Student: How does a nanobody grip a surface that mixes exposed acids, aromatic rings and strand backbone, each calling for different chemistry? The target is the chromosome partitioning protein ParB from Chloroflexota, possibly just one domain of it.

The target sequence is: MSTEYHIRLIGSQRRSWRVDRLRSLSADFEPKLVQIAEIRELDTVYWFDSEFLPTCRAVIEHAERIRTADVSDPILLSPDGCVVDGMHRVARAFLDGLTSINAVQLLDYPEPDRIS

The starting nanobody is: EVQLQASGGGLVQAGGSLRLSCAASGSSIFSLIMAWYRQSPGKERELVAKSTLLGTYYADSVKGRFTISNDAAKNTVDLQMNSLKPEDTAVYYCNAVRRYRSYPGENIREVWGQGTQVTVSS

Predicted complex (target, then binder):
Amino acid sequence: MSTEYHIRLIGSQRRSWRVDRLRSLSADFEPKLVQIAEIRELDTVYWFDSEFLPTCRAVIEHAERIRTADVSDPILLSPDGCVVDGMHRVARAFLDGLTSINAVQLLDYPEPDRIS
Amino acid sequence: EVQLQASGGGLVQAGGSLRLSCAASGSSIFSLIMAWYRQSPGKERELVAKSTLLGTYYADSVKGRFTISNDAAKNTVDLQMNSLKPEDTAVYYCNAVRRYRSYPGENIREVWGQGTQVTVSS
């Protein structure tokens, strides 16, 4: 069984939230259109880092997730506007030539599921 | 969907060796951070060894005795355990992580395999 977490480092604490919980808490929020050109994560290092290098295989695996992404499913934004869930949907919408995508934005972070 | 199958546990005398294997399906092991953890009764699960594309990491208690390695043909990550001590007795779990950076934080997807018992008798 796999679980997806969103993690923030605040001081010395790593605060973790299950992504499915965050999606559930925001399920009744009204979606808004976000301009794809304004999504800064398109122009930052998002999926890769010093431990997850962009090997040809890794790029292919992300390309498949982009190809199969459902752009009708709203993406999830953090209270500060970062993409928490749906970056493959953003990428798919970009490749399809769309200018906007539906998003739901958290108003605040709830109590974390784990602190470490 | 990534799934992990751990195997290779058993009973061994102190000073002996065992080799654990973690088979991954649904993704190449080279697209993941693969790790071995262990848990003794009444204790928290602890990291034993971690394998990344940039290198390997070991807990101090096993350094020099355990070796984590990859088998590309079998898509497995193995833990060679030498010079075993009774203190190494635990259930061993393999773990896989895929991490997505989400500035200023991160997202991870974590998968655990079933445990395999290692018992080291004196």

Tutor: Acids generally welcome positive or hydrogen-bonding partners, rings welcome nonpolar contact, and a strand can pair with another backbone. All structures and binding effects here are computed predictions, not laboratory measurements. Numbering is sequential along each chain, with no antibody scheme. Edits are always in the binder, and each variant is compared with the template, the best design so far.

Student: In CDR3, R98 forms a salt bridge with target E61, near the like-charged R65. S102 touches target Y46 and hydrogen-bonds to the V83 backbone. What do R98W and S102L do?

Tutor: They are expected to hurt badly. No reliable complex emerges, so the cost of trading polar groups for greasy bulk cannot be assigned to either edit.

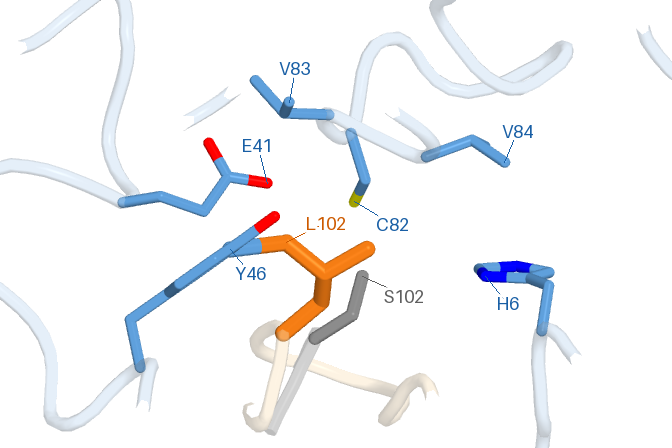
S102L is shown near target Y46, V83 and V84, with the old side chain gray, the new one orange and target residues blue. Dashes in these pictures mark polar contacts in a single prediction; the discussion ignores those that don't recur across predictions.

Student: L32 in CDR1 only grazes target F52. What about L32H?

Tutor: That is expected to help, and it becomes the template. The histidine also just grazes F52, so local contacts do not explain the gain. Farther away, binder N107 and R109 pick up target E4, while a few other contacts lapse.

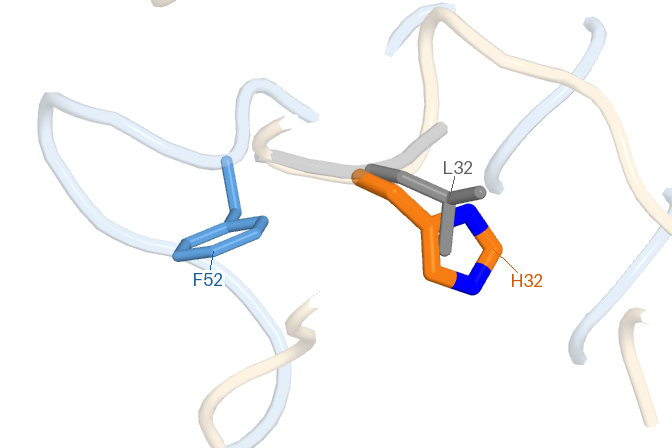
L32H is shown beside target F52.

Student: R101 in CDR3 rests against target Y46, and their backbones share a hydrogen bond. How does R101V fare?

Tutor: The prediction is that it hurts. Valine keeps the backbone bond but loses the packing against Y46, perhaps because it has less reach.

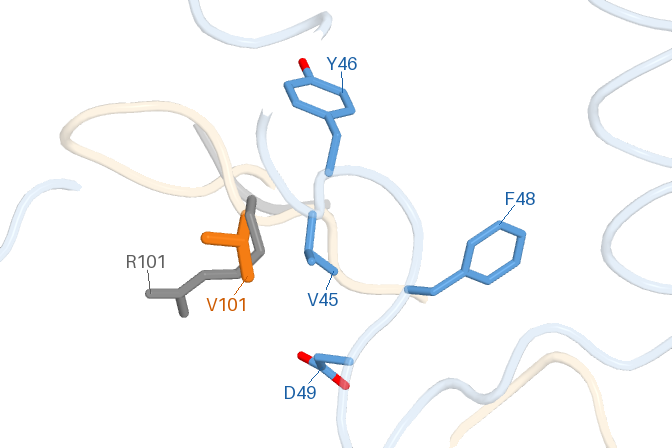
R101V is shown with target V45, Y46, F48 and D49.

Student: V111, late in CDR3, touches target S2. And V111F?

Tutor: Little change is expected, so the template stays. Phenylalanine touches the same serine, and the larger ring apparently finds nothing more to grip.

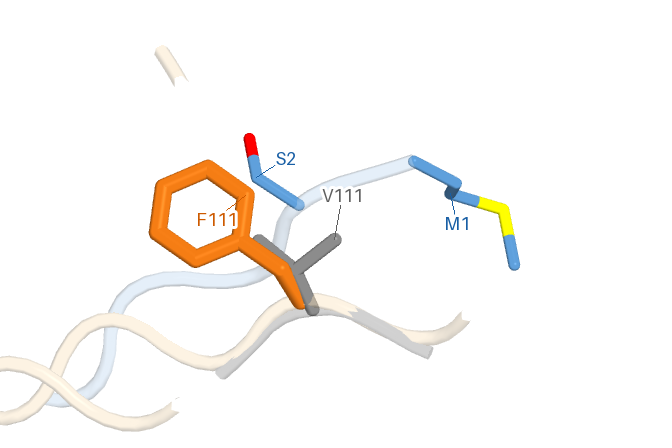
V111F is shown beside target M1 and S2.

Student: S31 in CDR1 hydrogen-bonds to target E61, and T52 in CDR2 brushes target E51. What comes of S31T with T52S?

Tutor: The pair is expected to help and is carried forward. T31 keeps the bond and also nestles against target R57, A58 and E61, while S52 has no lasting contact. Threonine's extra methyl plausibly adds packing on this helix, though neither edit appears alone.

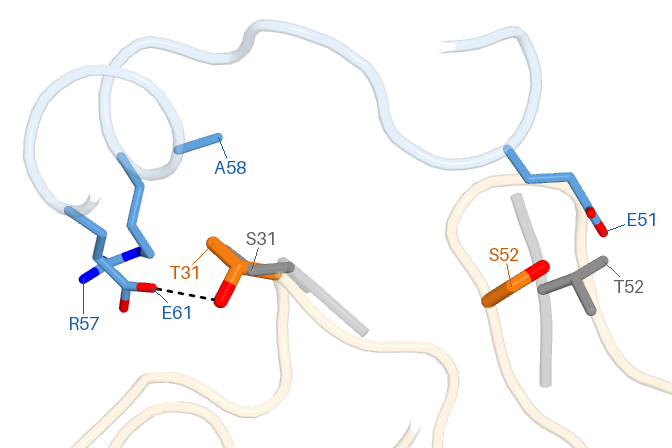
S31T and T52S are shown with target E51, R57, A58 and E61.

Student: N107 in CDR3 hydrogen-bonds to target E4, H6 and the V84 backbone. What if we take N107L?

Tutor: Expect it to hurt. Leucine lies against target H6 and R8, the hydrogen bonds disappear, and the binder shifts. It resembles asparagine in size, so the missing polar amide is the likely cause.

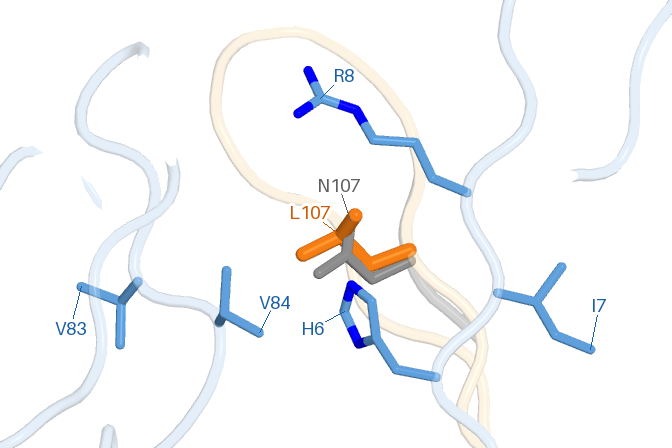
N107L is shown with target H6, R8 and V84, the old binder laid onto the new pose.

Student: R98 still bridges to target E61, close to R65. What does R98G do?

Tutor: It is expected to hurt severely. Glycine barely reaches target F52, the salt bridge is gone, and binder Y100 loses target W47. Removing the whole side chain may leave the base of CDR3 poorly supported.

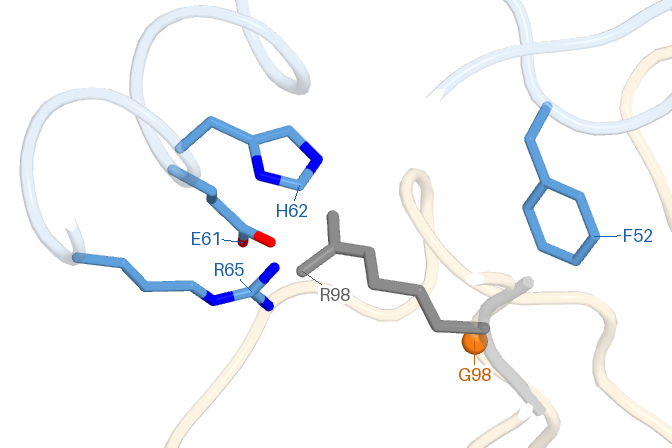
R98G is shown with target F52, E61, H62 and R65.

Student: R101 has its backbone bond and packing with target Y46, while S102 now only skims H6, Y46 and C82 through V84. What about R101A with S102D?

Tutor: Together they are expected to hurt a great deal, and the binder cannot be placed with confidence. Losing a positive charge and adding a negative one near the target's acids may be responsible.

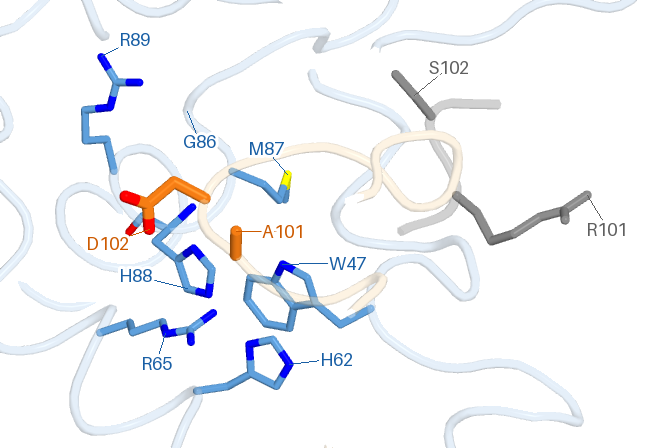
R101A and S102D are shown on the earlier pose, with target residues including W47, H62 and H88.

Student: S28 in CDR1 touches target R57, and its backbone bonds to E61. E110 in CDR3 pairs backbones with target T3. How do S28D and E110S fare?

Tutor: The predictions have them hurting heavily, with no dependable pose. Aspartate near E61 could be repelled, but the two effects cannot be separated.

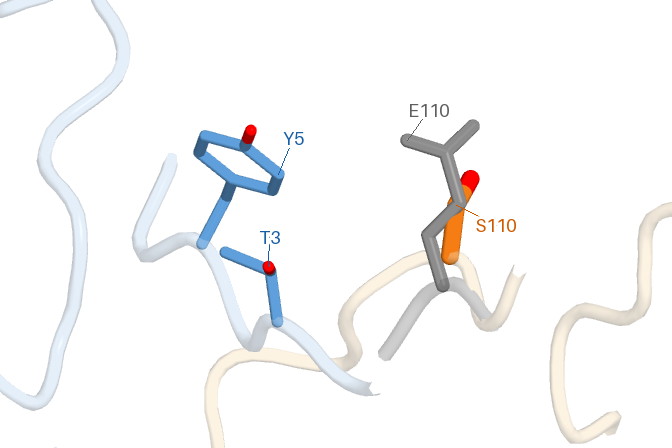
E110S is shown on the earlier pose, beside target T3 and Y5.

Student: H32 grazes target F52, and Y103 in CDR3 grazes target E41 and C82. What of H32L with Y103I?

Tutor: No real difference is expected, and the template stands. L32 still skims F52, and I103 skims only C82. Since this reverses a helpful edit, either histidine's benefit depends on context or isoleucine offsets its loss.

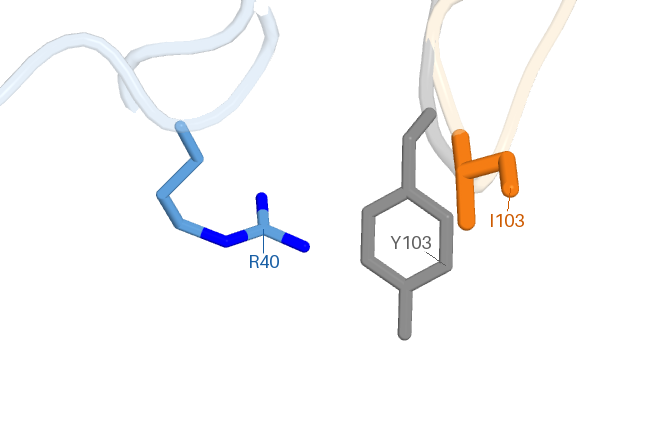
Y103I is shown near target R40.

Student: R98 pairs with target E61 near R65. Y100 in CDR3 lies against target W47 and H62 and hydrogen-bonds to R65. What happens with R98T and Y100S?

Tutor: This variant is expected to help, giving a new template. T98 settles against target F52, and S100 against Y46 and W47. The salt bridge is therefore dispensable in this combination. The smaller side chains may fit the aromatic patch better and avoid repulsion from R65, while threonine keeps packing that glycine could not supply.

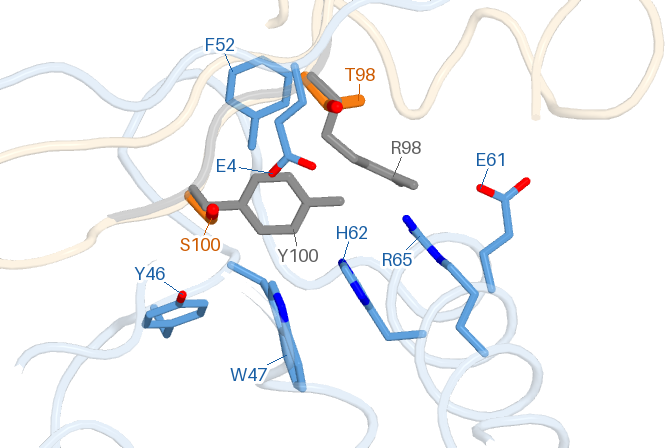
R98T and Y100S are shown with target Y46, W47, F52, E61 and R65.

Student: T31 holds target R57, A58 and E61. E106 in CDR3 pairs backbones with target I7 and forms a salt bridge with R14. What about T31H and E106S?

Tutor: They are expected to hurt greatly. The binder shifts, H31 has no stable partner, and S106 ends up against target Y46. Both the helix contact and the strand contact are disturbed, so either edit could be responsible.

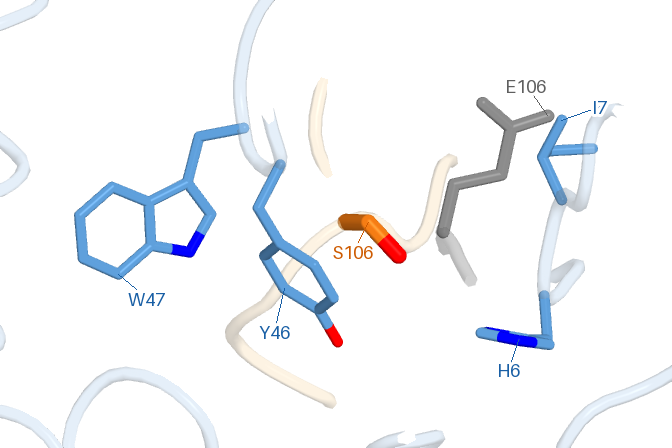
E106S is shown with target H6, I7, Y46 and W47, the old binder laid onto the new pose.

Student: V97 in CDR3 brushes target F52, and N107 bonds to target E4, H6 and V84. How does V97Y with N107F turn out?

Tutor: That combination is expected to hurt. Y97 gains a hydrogen bond to target E51 and contact with F52, and F107 touches H6, R8, C82 and V84. As with leucine, though, position 107 loses its hydrogen bonds and the pose moves, suggesting that packing cannot replace them.

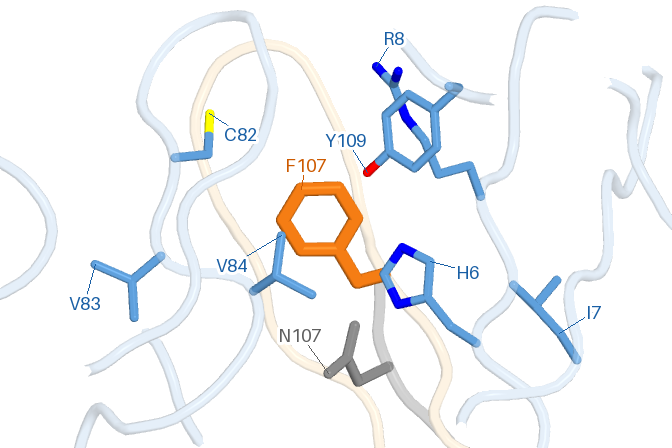
N107F is shown with target H6, R8, C82 and V84.

Student: L54 in CDR2 touches target E51, and P104 in CDR3 touches target R8. What do L54V and P104G do?

Tutor: They are expected to help, and both enter the template. V54 touches target E51 and L53, and the G104 backbone hydrogen-bonds to R8. Binder Y103 now lies against target R40 and E41 and bonds to the G81 backbone. Glycine may let the loop tip settle, although valine could share the credit.

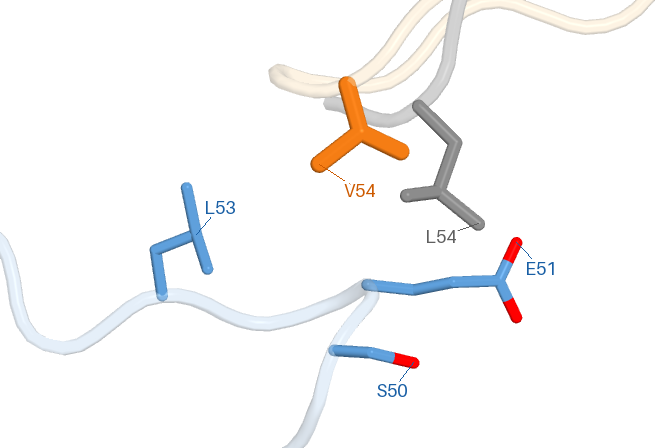
L54V is shown with target S50, E51 and L53.

Student: I33 in CDR1 sits against target E51 and F52, and S100 against target Y46. And I33F with S100T?

Tutor: Here the expectation is that they hurt substantially. T100 touches Y46 and W47, but F33 loses steady contact with the target. The ring may not fit where isoleucine did, though threonine is not cleared.

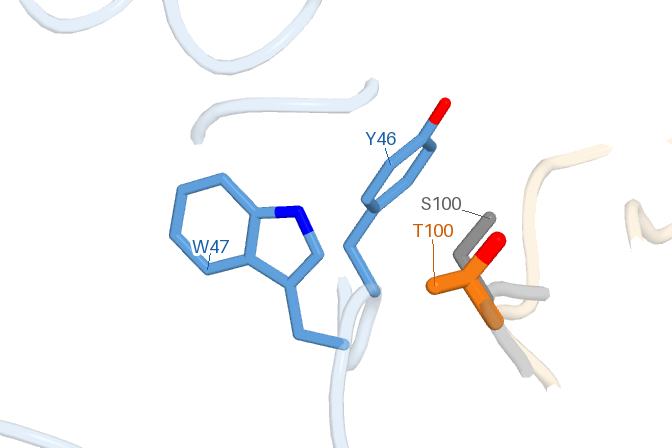
S100T is shown beside target Y46 and W47.

Student: R101 pairs backbones with target Y46, and V111 touches target S2. What about R101T with V111S?

Tutor: Both together are expected to hurt badly. S111 gains a hydrogen bond to S2, but T101 touches Y46 without the backbone bond, and binder R99 loses its salt bridge to target E51. This stretch of CDR3 seems to have slipped.

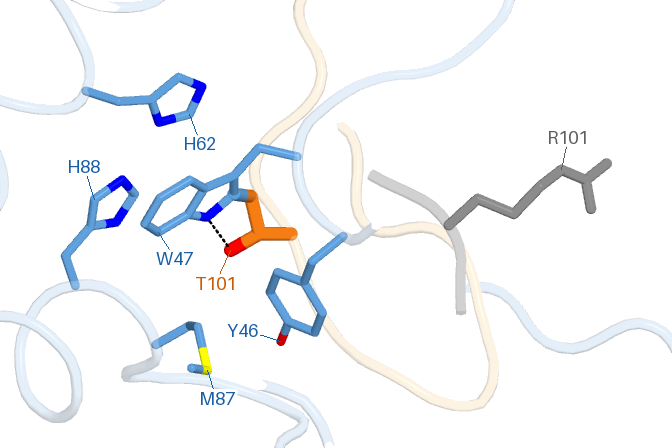
R101T is shown with target Y46, W47 and H62, the old binder laid onto the new pose.

Student: With S100 against target Y46 and V111 against target S2, what do S100P and V111L bring?

Tutor: They are expected to hurt sharply, leaving no trustworthy pose. Position 111 accepted phenylalanine earlier, so suspicion falls on proline, which could constrain the backbone beside the bond to Y46.

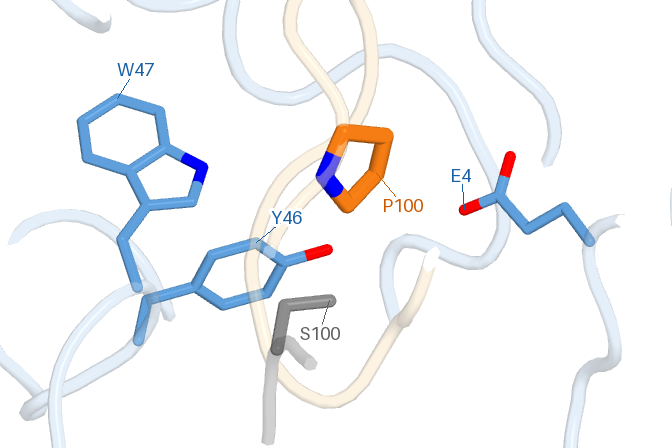
S100P is shown on the earlier pose, with target E4, Y46 and W47.

Student: S102 now touches target E41, and N107 bonds to target E4, H6 and V84. How about S102G with N107H?

Tutor: The expected effect is roughly neutral, so neither is kept. G102 skims target V45 and Y46. H107 gives up H6 and touches D85, but still bonds to E4 and the V84 backbone, which may be why it is tolerated.

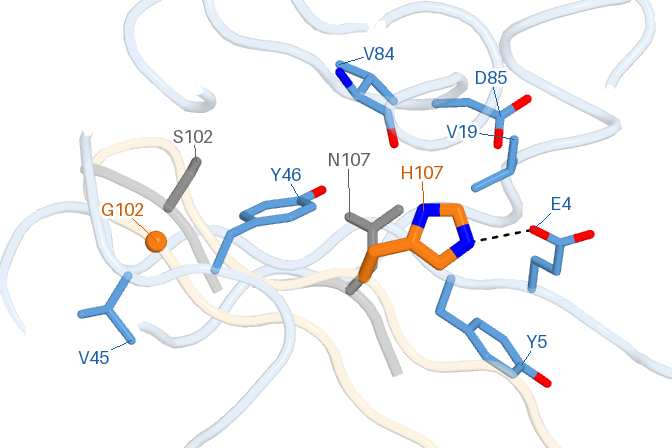
S102G and N107H are shown with target E4, Y46, V84 and D85.

Student: R101 bonds to the target's Y46 backbone, while Y103 touches target R40, E41 and C82 and bonds to G81. What about R101I with Y103P?

Tutor: Predicted binding is about unchanged, and the template stays. I101 keeps the backbone bond and touches target D49, while P103 touches E41 and T44. Neither arginine nor tyrosine seems essential in this pairing, despite the earlier cost of valine at 101.

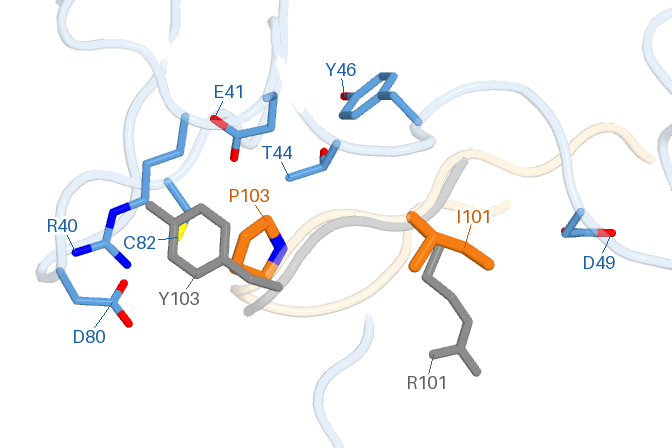
R101I and Y103P are shown with target R40, E41, T44, Y46 and D49.

Student: Which design comes out best overall?

Tutor: The one carrying S31T, L32H, T52S, L54V, R98T, Y100S and P104G. It is predicted to bind far better than the start, with a confidently modelled interface.

Its sequence is: EVQLQASGGGLVQAGGSLRLSCAASGSSIFTHIMAWYRQSPGKERELVAKSSLVGTYYADSVKGRFTISNDAAKNTVDLQMNSLKPEDTAVYYCNAVTRSRSYGGENIREVWGQGTQVTVSS

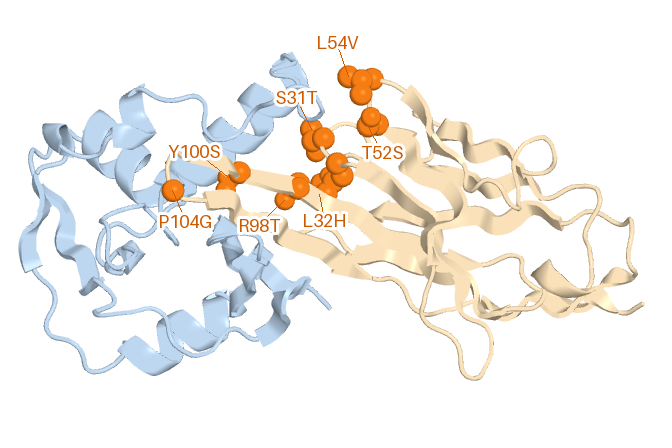
The final complex shows the target in pale blue, the binder in pale orange and the side chains that differ from the start as orange spheres.

Student: So what does this target want from a binder?

Tutor: The predictions favor a CDR3 that pairs backbones through binder E106, I108 and E110 with target I7, Y5 and T3, and through position 101 with target Y46. Position 107 is best polar, able to bond to target E4 and V84. Charges are matched, with binder R99 facing target D49 and E51, binder K50 facing E51, and binder E106 facing R14.

Elsewhere they favor modest side chains: a small hydroxyl residue at binder 31 against the helix bearing E61, isoleucine at 33 against target F52, threonine with serine at 98 and 100, and valine at 54 with glycine at 104. They argue against hydrophobic residues at 107 and glycine at 98. Less certainly, since these came in pairs, they disfavor rings at 31 and 33, proline at 100 and aspartate at 28 or 102.